Client: An arginine juts from a helical patch of my target, ACP phosphodiesterase from Bacteroidota, and meets all three CDR loops of my nanobody.

The target: MNYLSHIYLSGDNEDIILGNFLGDYVKGHLSKLHDTSYNKDIILGIALHRQIDAFTDQHPIVKQSMSRIRHRYHKFSGIVIDMFYDHIFAKNFHHFSAIELENFSANFYQILQKREDDLPAALDRMIISMTSRDWLTNYANLEGLKWSLKGISSRLKYESDIENATEILTAQYQEFEDDFFQFFPEIQAHCQKFIENPVF

The starting binder: QWQLVESGGGLVQAGGSLRLSCTASGFTVSTYNMGWYRQTAGNEREWVAFIGINGRAVYADSVKGRFTISRDNAKNTVYLQMNSLKPEDTAVYYCAADEYFSYDVGHWGQGTPVTVSS

Folding the sequences together gives this model.
Amino acid sequence: MNYLSHIYLSGDNEDIILGNFLGDYVKGHLSKLHDTSYNKDIILGIALHRQIDAFTDQHPIVKQSMSRIRHRYHKFSGIVIDMFYDHIFAKNFHHFSAIELENFSANFYQILQKREDDLPAALDRMIISMTSRDWLTNYANLEGLKWSLKGISSRLKYESDIENATEILTAQYQEFEDDFFQFFPEIQAHCQKFIENPVF
Amino acid sequence: QWQLVESGGGLVQAGGSLRLSCTASGFTVSTYNMGWYRQTAGNEREWVAFIGINGRAVYADSVKGRFTISRDNAKNTVYLQMNSLKPEDTAVYYCAADEYFSYDVGHWGQGTPVTVSS
């Protein structure tokens, strides 16, 4: 799963949200993060990010979704399914939150702006692009999904054509949506347990 | 049809200033995230400055406090004001427009050379 689901699964603690957002940037063993300026809740957010990725990558339902596209996207299947799930989540956001998706996205962007001194400068361009083009809200429509996939494709070493995966999504939309709705309650419960009883 | 044209490069002494311009045709700069990059021979292009649709600007550490990116929507033009120039700023400078949910890939201009003499 990608940014929108990760931020939602972090709950409402700003430091956990920031840690989860930083999860792809911060490398290395969690035990070495005690030597950084990151507080306990930011480190928890980084650990949560890794929990989400590990739980998602091994999950039978996610593997089923990947199998629907593996014939075309092979090693990129995981990246594509991550974005399909964020699209389906965004489109159905009213099932998961009383807050409108646009307001949820705007609240997150305000956290990034407020906390910019706590964020690595290497992320500045991505944060400007994300907030100025409202990436998270636009995950809810197919055009935004295609733009997101094109952005990811532009950063890959090899030509991937993943921006055209929206064609497979639309052809099998119900199957991917059913997979997501079976999967998401399990990852949600997993994240709640991890946050309530962290071991790191 | 999409075109970015850089201008304003040249030879300047260390400590001097230059203003680079990037004029767009075929699209409107106000609806794109815009950036400046530079390249020396044998090296990859290096990001220099970036300005978002919302007007927020960010800079590489090597130019922070010396360079300013700005946008003039009426002229469909992006500028790079380069002050306190150093010999290590010598490069070909490229303008880029970011079209989709990206921040490293854009539509490129041909570049304008800048030489800073010691």
């Amino acid at each position: 799963m990608n940014y929108l689901s990760h931020i939602y699964l972090s709950g409402d603690n700003e430091d956990i949200i920031l840690g989860n957002f930083l999860g792809d940037y911060v490398k290395g063993h969690l035990s070495k993060l005690h030597d950084t300026s990151y507080n306990k809740d930011i480190i928890l957010g980084i650990a949560l990010h890794r929990q989400i990725d590990a739980f998602t990558d091994q999950h039978p339902i996610v593997k089923q979704s990947m199998s629907r596209i593996r014939h075309r996207y092979h090693k990129f299947s995981g990246i594509v399914i991550d974005m399909f799930y964020d699209h389906i989540f965004a489109k159905n956001f009213h099932h998961f939150s009383a807050i409108e998706l646009e307001n949820f996205s705007a609240n997150f962007y305000q956290i990034l702006q407020k906390r910019e001194d706590d964020l690595p400068a290497a992320l500045d361009r991505m944060i400007i692009s994300m907030t100025s083009r409202d990436w998270l809200t636009n995950y809810a429509n197919l055009e935004g999904l295609k733009w997101s996939l094109k952005g990811i494709s532009s950063r890959l070493k090899y030509e991937s054509d993943i921006e055209n995966a929206t064609e497979i999504l639309t052809a099998q939309y119900q199957e991917f949506e059913d997979d997501f709705f079976q999967f998401f309650p399990e990852i949600q419960a997993h994240c709640q347990k991890f946050i309530e009883n962290p071991v790191f | 049809q999409w075109q970015l044209v850089e201008s304003g490069g040249g030879l300047v002494q260390a400590g001097g200033s230059l203003r680079l311009s990037c004029t767009a045709s075929g699209f409107t700069v106000s609806t794109y995230n815009m950036g400046w990059y530079r390249q020396t021979a044998g090296n990859e292009r290096e990001w220099v400055a970036f300005i978002g649709i919302n007007g927020r600007a960010v800079y590489a550490d090597s130019v922070k406090g010396r360079f300013t990116i700005s946008r003039d929507n009426a002229k469909n033009t992006v500028y790079l004001q380069m002050n306190s120039l150093k010999p290590e700023d010598t490069a070909v400078y490229y303008c880029a427009a970011d079209e989709y949910f990206s921040y490293d890939v854009g539509h490129w201009g041909q570049g304008t050379p800048v030489t800073v003499s010691s």

Consultant: That is target R133, numbering each chain sequentially rather than by antibody convention. All structures and binding changes here are computed predictions, not observations. Each trial modifies the parent sequence, meaning the best design so far.

Client: Binder N33 in CDR1 hydrogen-bonds to target S132, and V58 in CDR2 rests against D124 and I128. Does N33D+V58A retain less affinity than the parent sequence?

Consultant: No, it is predicted to hold more, and becomes the parent sequence. D33 bonds to S129 and S132 and lies against R133, while A58 keeps only D124. An acid plausibly suits the nearby arginine, though either substitution could be responsible.

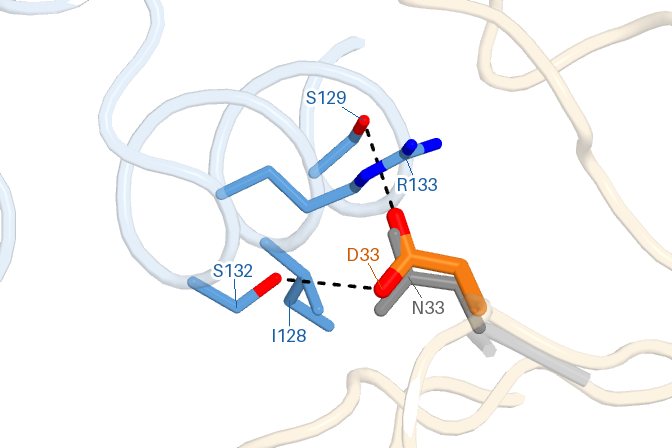
N33D, old side chain gray and new orange, beside target S129, S132 and R133 in blue. Here and below, any dashes link polar atoms that lie close in one sampled model; only those that persist from model to model count as bonds in the text.

Client: Binder V105 and G106 in CDR3 have no steady target contacts. Is binding worse or better with V105I+G106L?

Consultant: Far worse, as modelled. I105 reaches target S154 and L106 grazes R125, but binder residues 98 to 100 lose their backbone hydrogen bonds with R133. The added bulk may displace the loop.

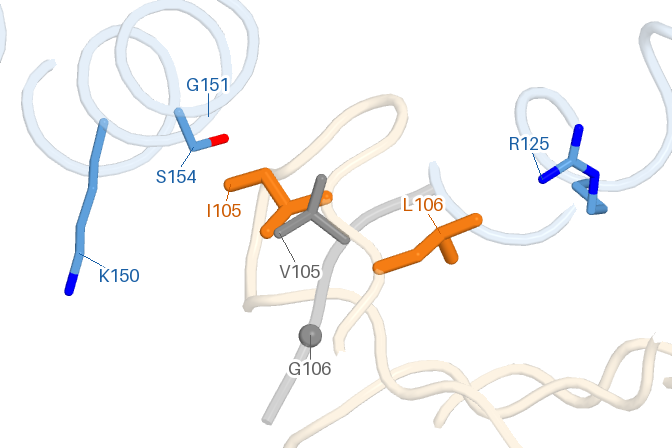
V105I+G106L with target R125, K150, G151 and S154.

Client: Binder T31 in CDR1 now lacks a steady partner, while Y100 in CDR3 touches target K150 and has a backbone bond with R133. Is T31D+Y100G a gain or a loss, in your view?

Consultant: A predicted loss. D31 only brushes R133. G100 keeps the backbone bond but gives up K150, and binder E99 and S102 also lose contacts, perhaps because the loop loosens.

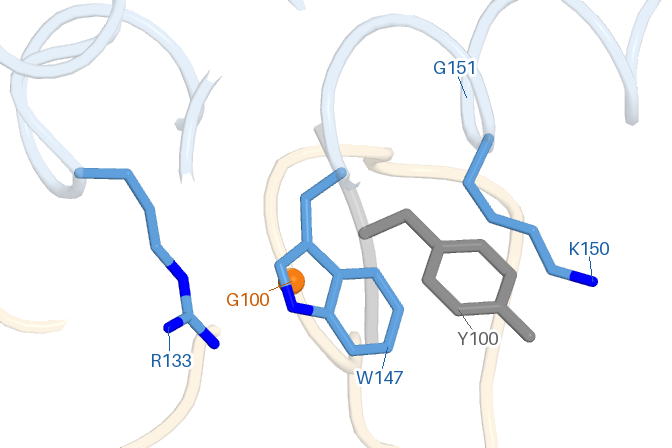
Y100G with target R133, W147 and K150.

Client: I'm deciding whether to order Y32H+Y100G, removing that same tyrosine and one in CDR1 with no steady contact. Does it bind better or worse?

Consultant: Better; predicted binding improves, and both substitutions carry forward. H32 makes no lasting contact, but binder E99 gains a salt bridge to target K150, and F101 a backbone bond with W147. Since Y100G appears in both trials, its companion seems decisive, though the contacts don't show how H32 would help.

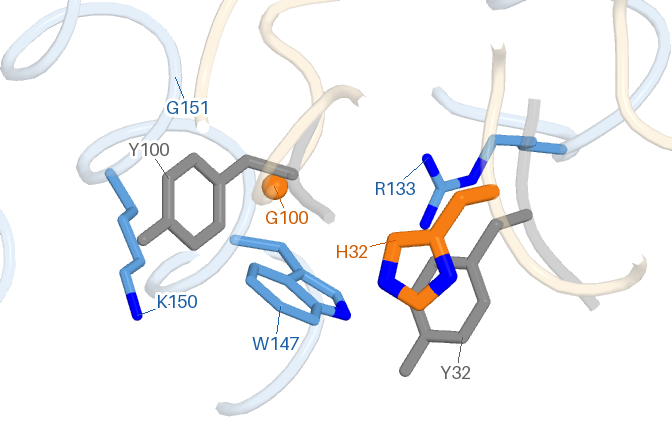
Y32H+Y100G with target R133, W147 and K150.

Client: Binder E99 has that salt bridge, and Y103, also in CDR3, nestles against target R125, M126 and W135. I'm planning E99D+Y103N. What happens to binding?

Consultant: It is expected to decrease sharply. Neither new residue holds a contact. Aspartate probably falls short of the lysine, and asparagine cannot cover the surface the ring did.

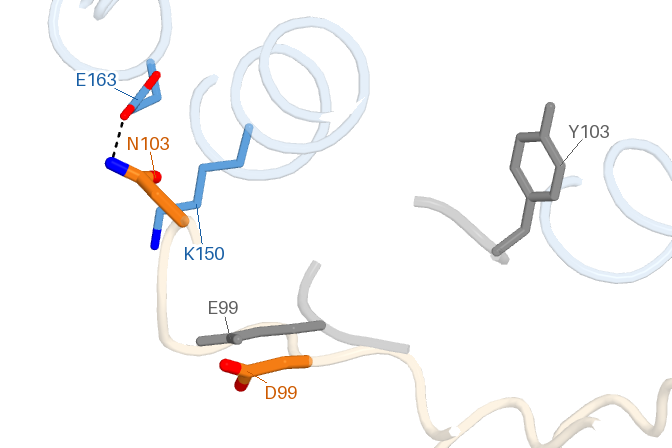
E99D+Y103N with target K150 and E163, the old binder laid onto the new pose.

Client: Binder I53 in CDR2 touches target S132 and R133. F101 in CDR3 sits among R133, W135, N138, W147 and S148. Does I53H+F101L retain less affinity?

Consultant: Yes, far less by prediction, with no reliable bound arrangement. Leucine may replace a flat ring poorly between tryptophans, but the histidine could also be at fault.

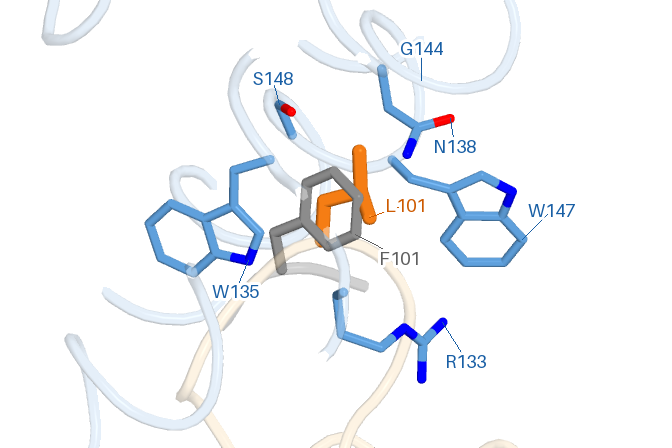
F101L with target R133, W135, N138 and W147.

Client: In the binder's CDR3, G100 has a backbone bond with target R133, while S102 has one with R155 and touches G151. Is binding worse or better with G100S+S102N?

Consultant: Worse, in the model. S100 meets W147 and K150, and N102 adds contact with W135, but R133 loses that backbone bond and its salt bridge to binder D98. Larger residues seem to shift this turn.

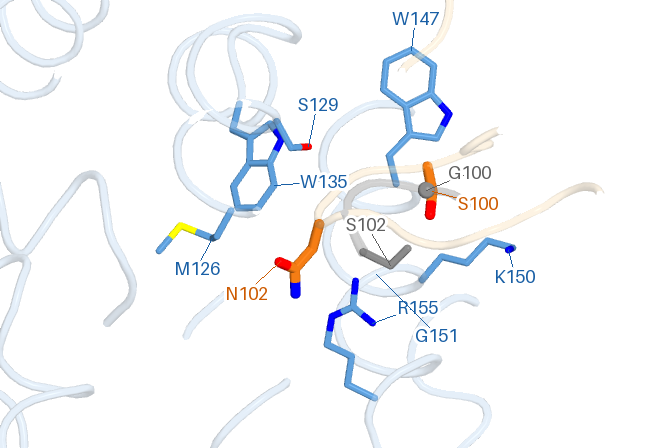
G100S+S102N with target W135, W147, K150 and R155.

Client: Binder G52 in CDR2 just grazes target I128, and S102 still adjoins G151 and R155. Would you call G52P+S102T a gain or a loss?

Consultant: Seemingly a large loss, with no dependable predicted complex. Proline might distort CDR2, or branched threonine crowd the turn, but there are no contacts to judge by.

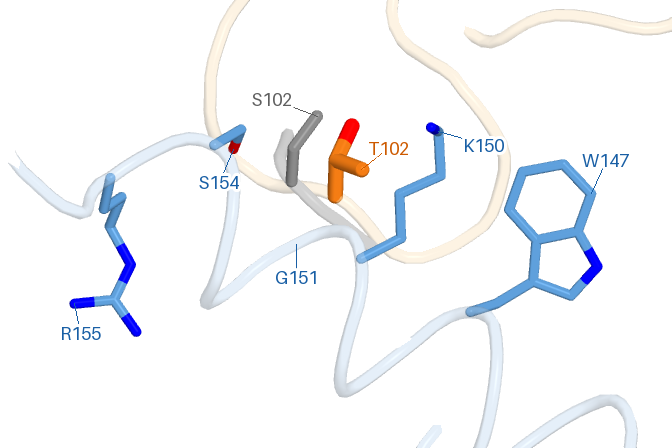
S102T with target G151, S154 and R155.

Client: I might order S102R+Y103W, replacing that serine and the tyrosine against target R125, M126 and W135. Does it bind better or worse than the parent sequence?

Consultant: Much worse; computed binding drops, and the binder's placement is uncertain. Both residues grow, so crowding is plausible, and arginine brings positive charge to an already basic patch.

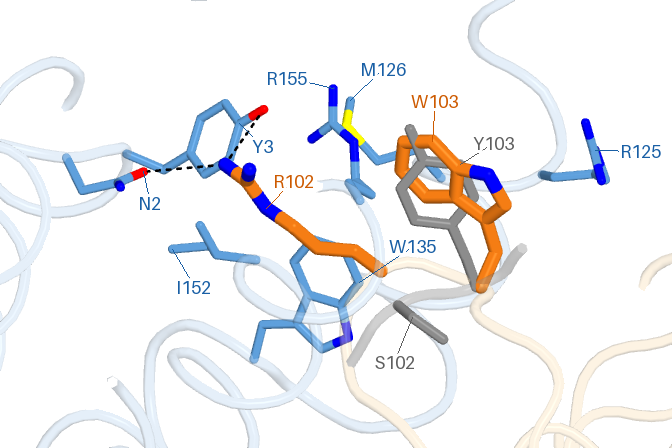
S102R+Y103W with target R125, M126, W135 and R155.

Client: Next to that tyrosine, binder D104 forms a salt bridge with target R125. What happens if I introduce Y103R+D104T?

Consultant: Predicted binding decreases. R103 lies close to target R125 and R155, while T104 loses the bridge and only skims K150, G151 and S154. Trading attraction for repulsion is the likely cost.

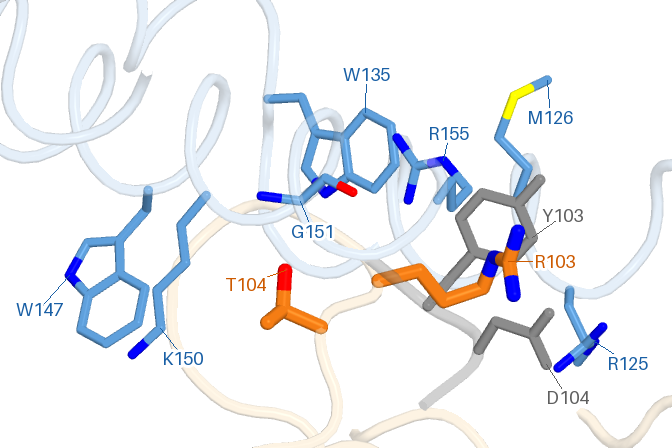
Y103R+D104T with target R125, M126, W135 and R155.

Client: Binder D33 now bonds to target S129 and pairs with R133, and F101 lies between W135 and W147. Does D33E+F101N retain less affinity?

Consultant: Yes, much less is expected. E33 preserves both interactions, whereas N101 leaves the tryptophans and touches only G151. That points to the missing ring, without isolating it.

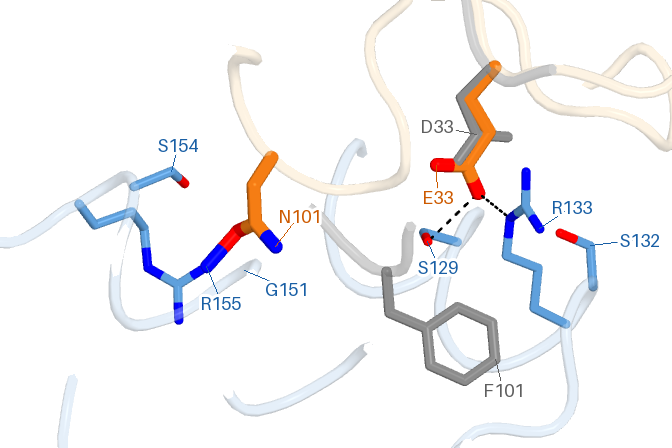
D33E+F101N with target S129, R133 and G151, the old binder laid onto the new pose.

Client: Binder R56 in CDR2 forms a salt bridge with target E116 and touches I128, while G106 has no steady partner. Is binding worse or better with R56W+G106L?

Consultant: Better, by prediction, making this the parent sequence. W56 spreads over Q113, E116, I127 and I128 and hydrogen-bonds to E116. Its broad ring probably covers nonpolar surface while still offering the acid a donor. L106 makes no stable contact, so its share is unclear.

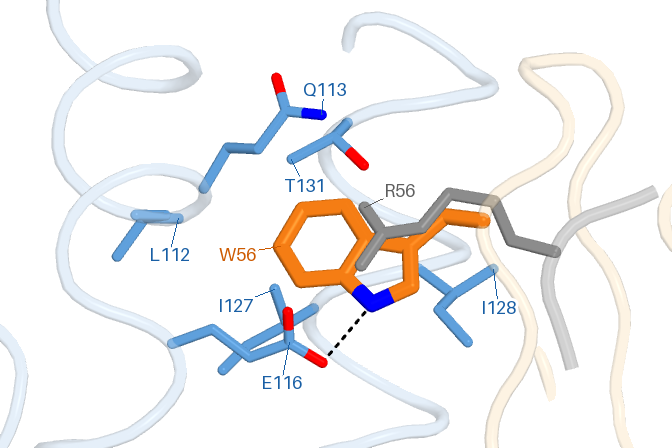
R56W with target Q113, E116, I127 and I128.

Client: Binder E99 now leans on target W147, and F101 on R133, W135, N138 and W147. Is E99W+F101W a gain or a loss, in your view?

Consultant: A large predicted loss, with no trustworthy docking. Tryptophan may overfill the phenylalanine's pocket, though added bulk and lost charge at 99 could matter too.

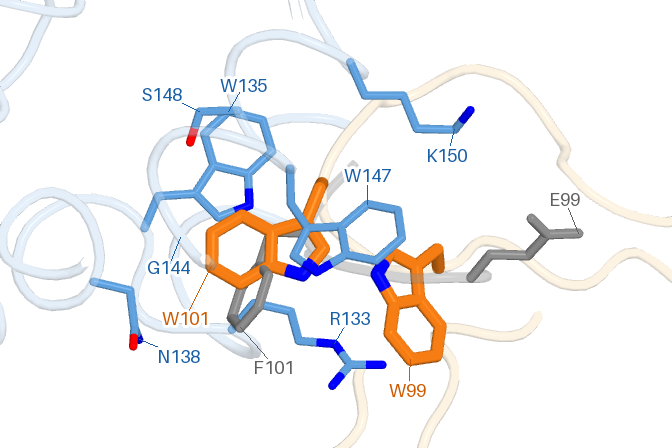
E99W+F101W with target R133, W135, W147 and K150.

Client: Binder D33 currently bonds to target S132, and D104 pairs with R155. Before I order D33I+D104E, does it bind better or worse?

Consultant: Far worse; modelled binding drops. I33 touches I128, S129 and S132 without hydrogen bonding, and E104 scarcely reaches R125. Binder framework residues Y37 and W47 also lose R125. Short acids apparently fit these sites better.

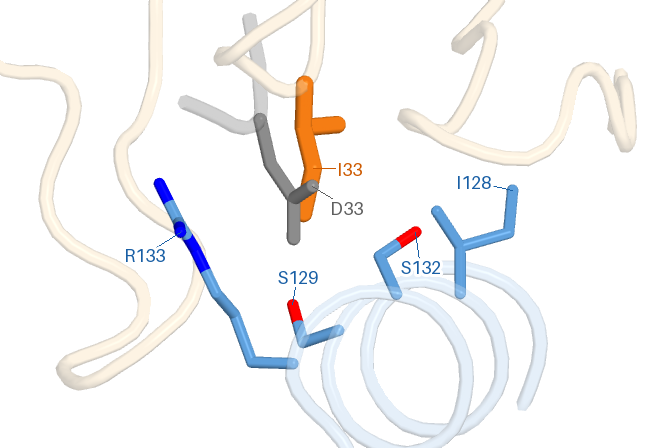
D33I with target I128, S129, S132 and R133.

Client: Binder F50 in CDR2 lies against target R125 and I128, and D104 still pairs with R155. I'm planning F50S+D104Y. What happens to binding?

Consultant: It is predicted to decrease steeply. S50 hardly reaches either partner, and Y104 touches S154 and R155 without a salt bridge. Lost packing and lost charge may both contribute.

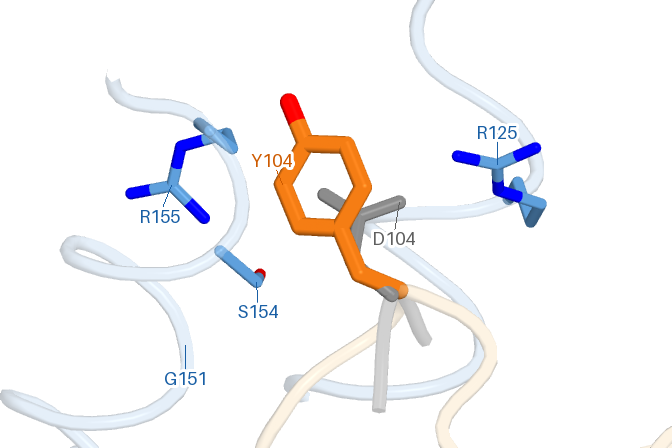
D104Y with target R125, S154 and R155.

Client: Which design is best overall?

Consultant: The one carrying Y32H+N33D+R56W+V58A+Y100G+G106L, predicted to bind far better than the start, with a confidently modelled interface.

Its sequence: QWQLVESGGGLVQAGGSLRLSCTASGFTVSTHDMGWYRQTAGNEREWVAFIGINGWAAYADSVKGRFTISRDNAKNTVYLQMNSLKPEDTAVYYCAADEGFSYDVLHWGQGTPVTVSS

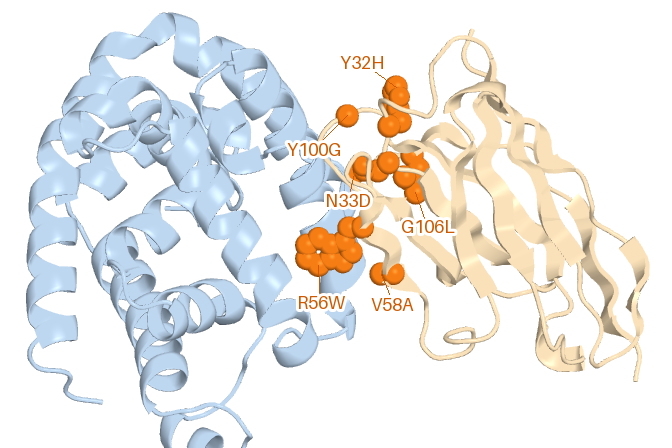
The final complex, target pale blue and binder pale orange, with changed side chains as orange spheres.

Client: What does this target want from a binder?

Consultant: The predictions favor aromatic rings against its helices: binder F101 between target W135 and W147, Y103 by R125 and M126, F50 by R125 and I128, and W56 over I127 and I128. They also favor short acids, with binder D33 at target S132, D98 at R133 and D104 at R155, and small residues at binder positions 100 and 102.

They disfavor resizing F101, losing the rings at 50 or 103, removing the acids at 33 or 104, and placing arginine at 102 or 103. Because the substitutions come in pairs, each single-position preference remains an inference.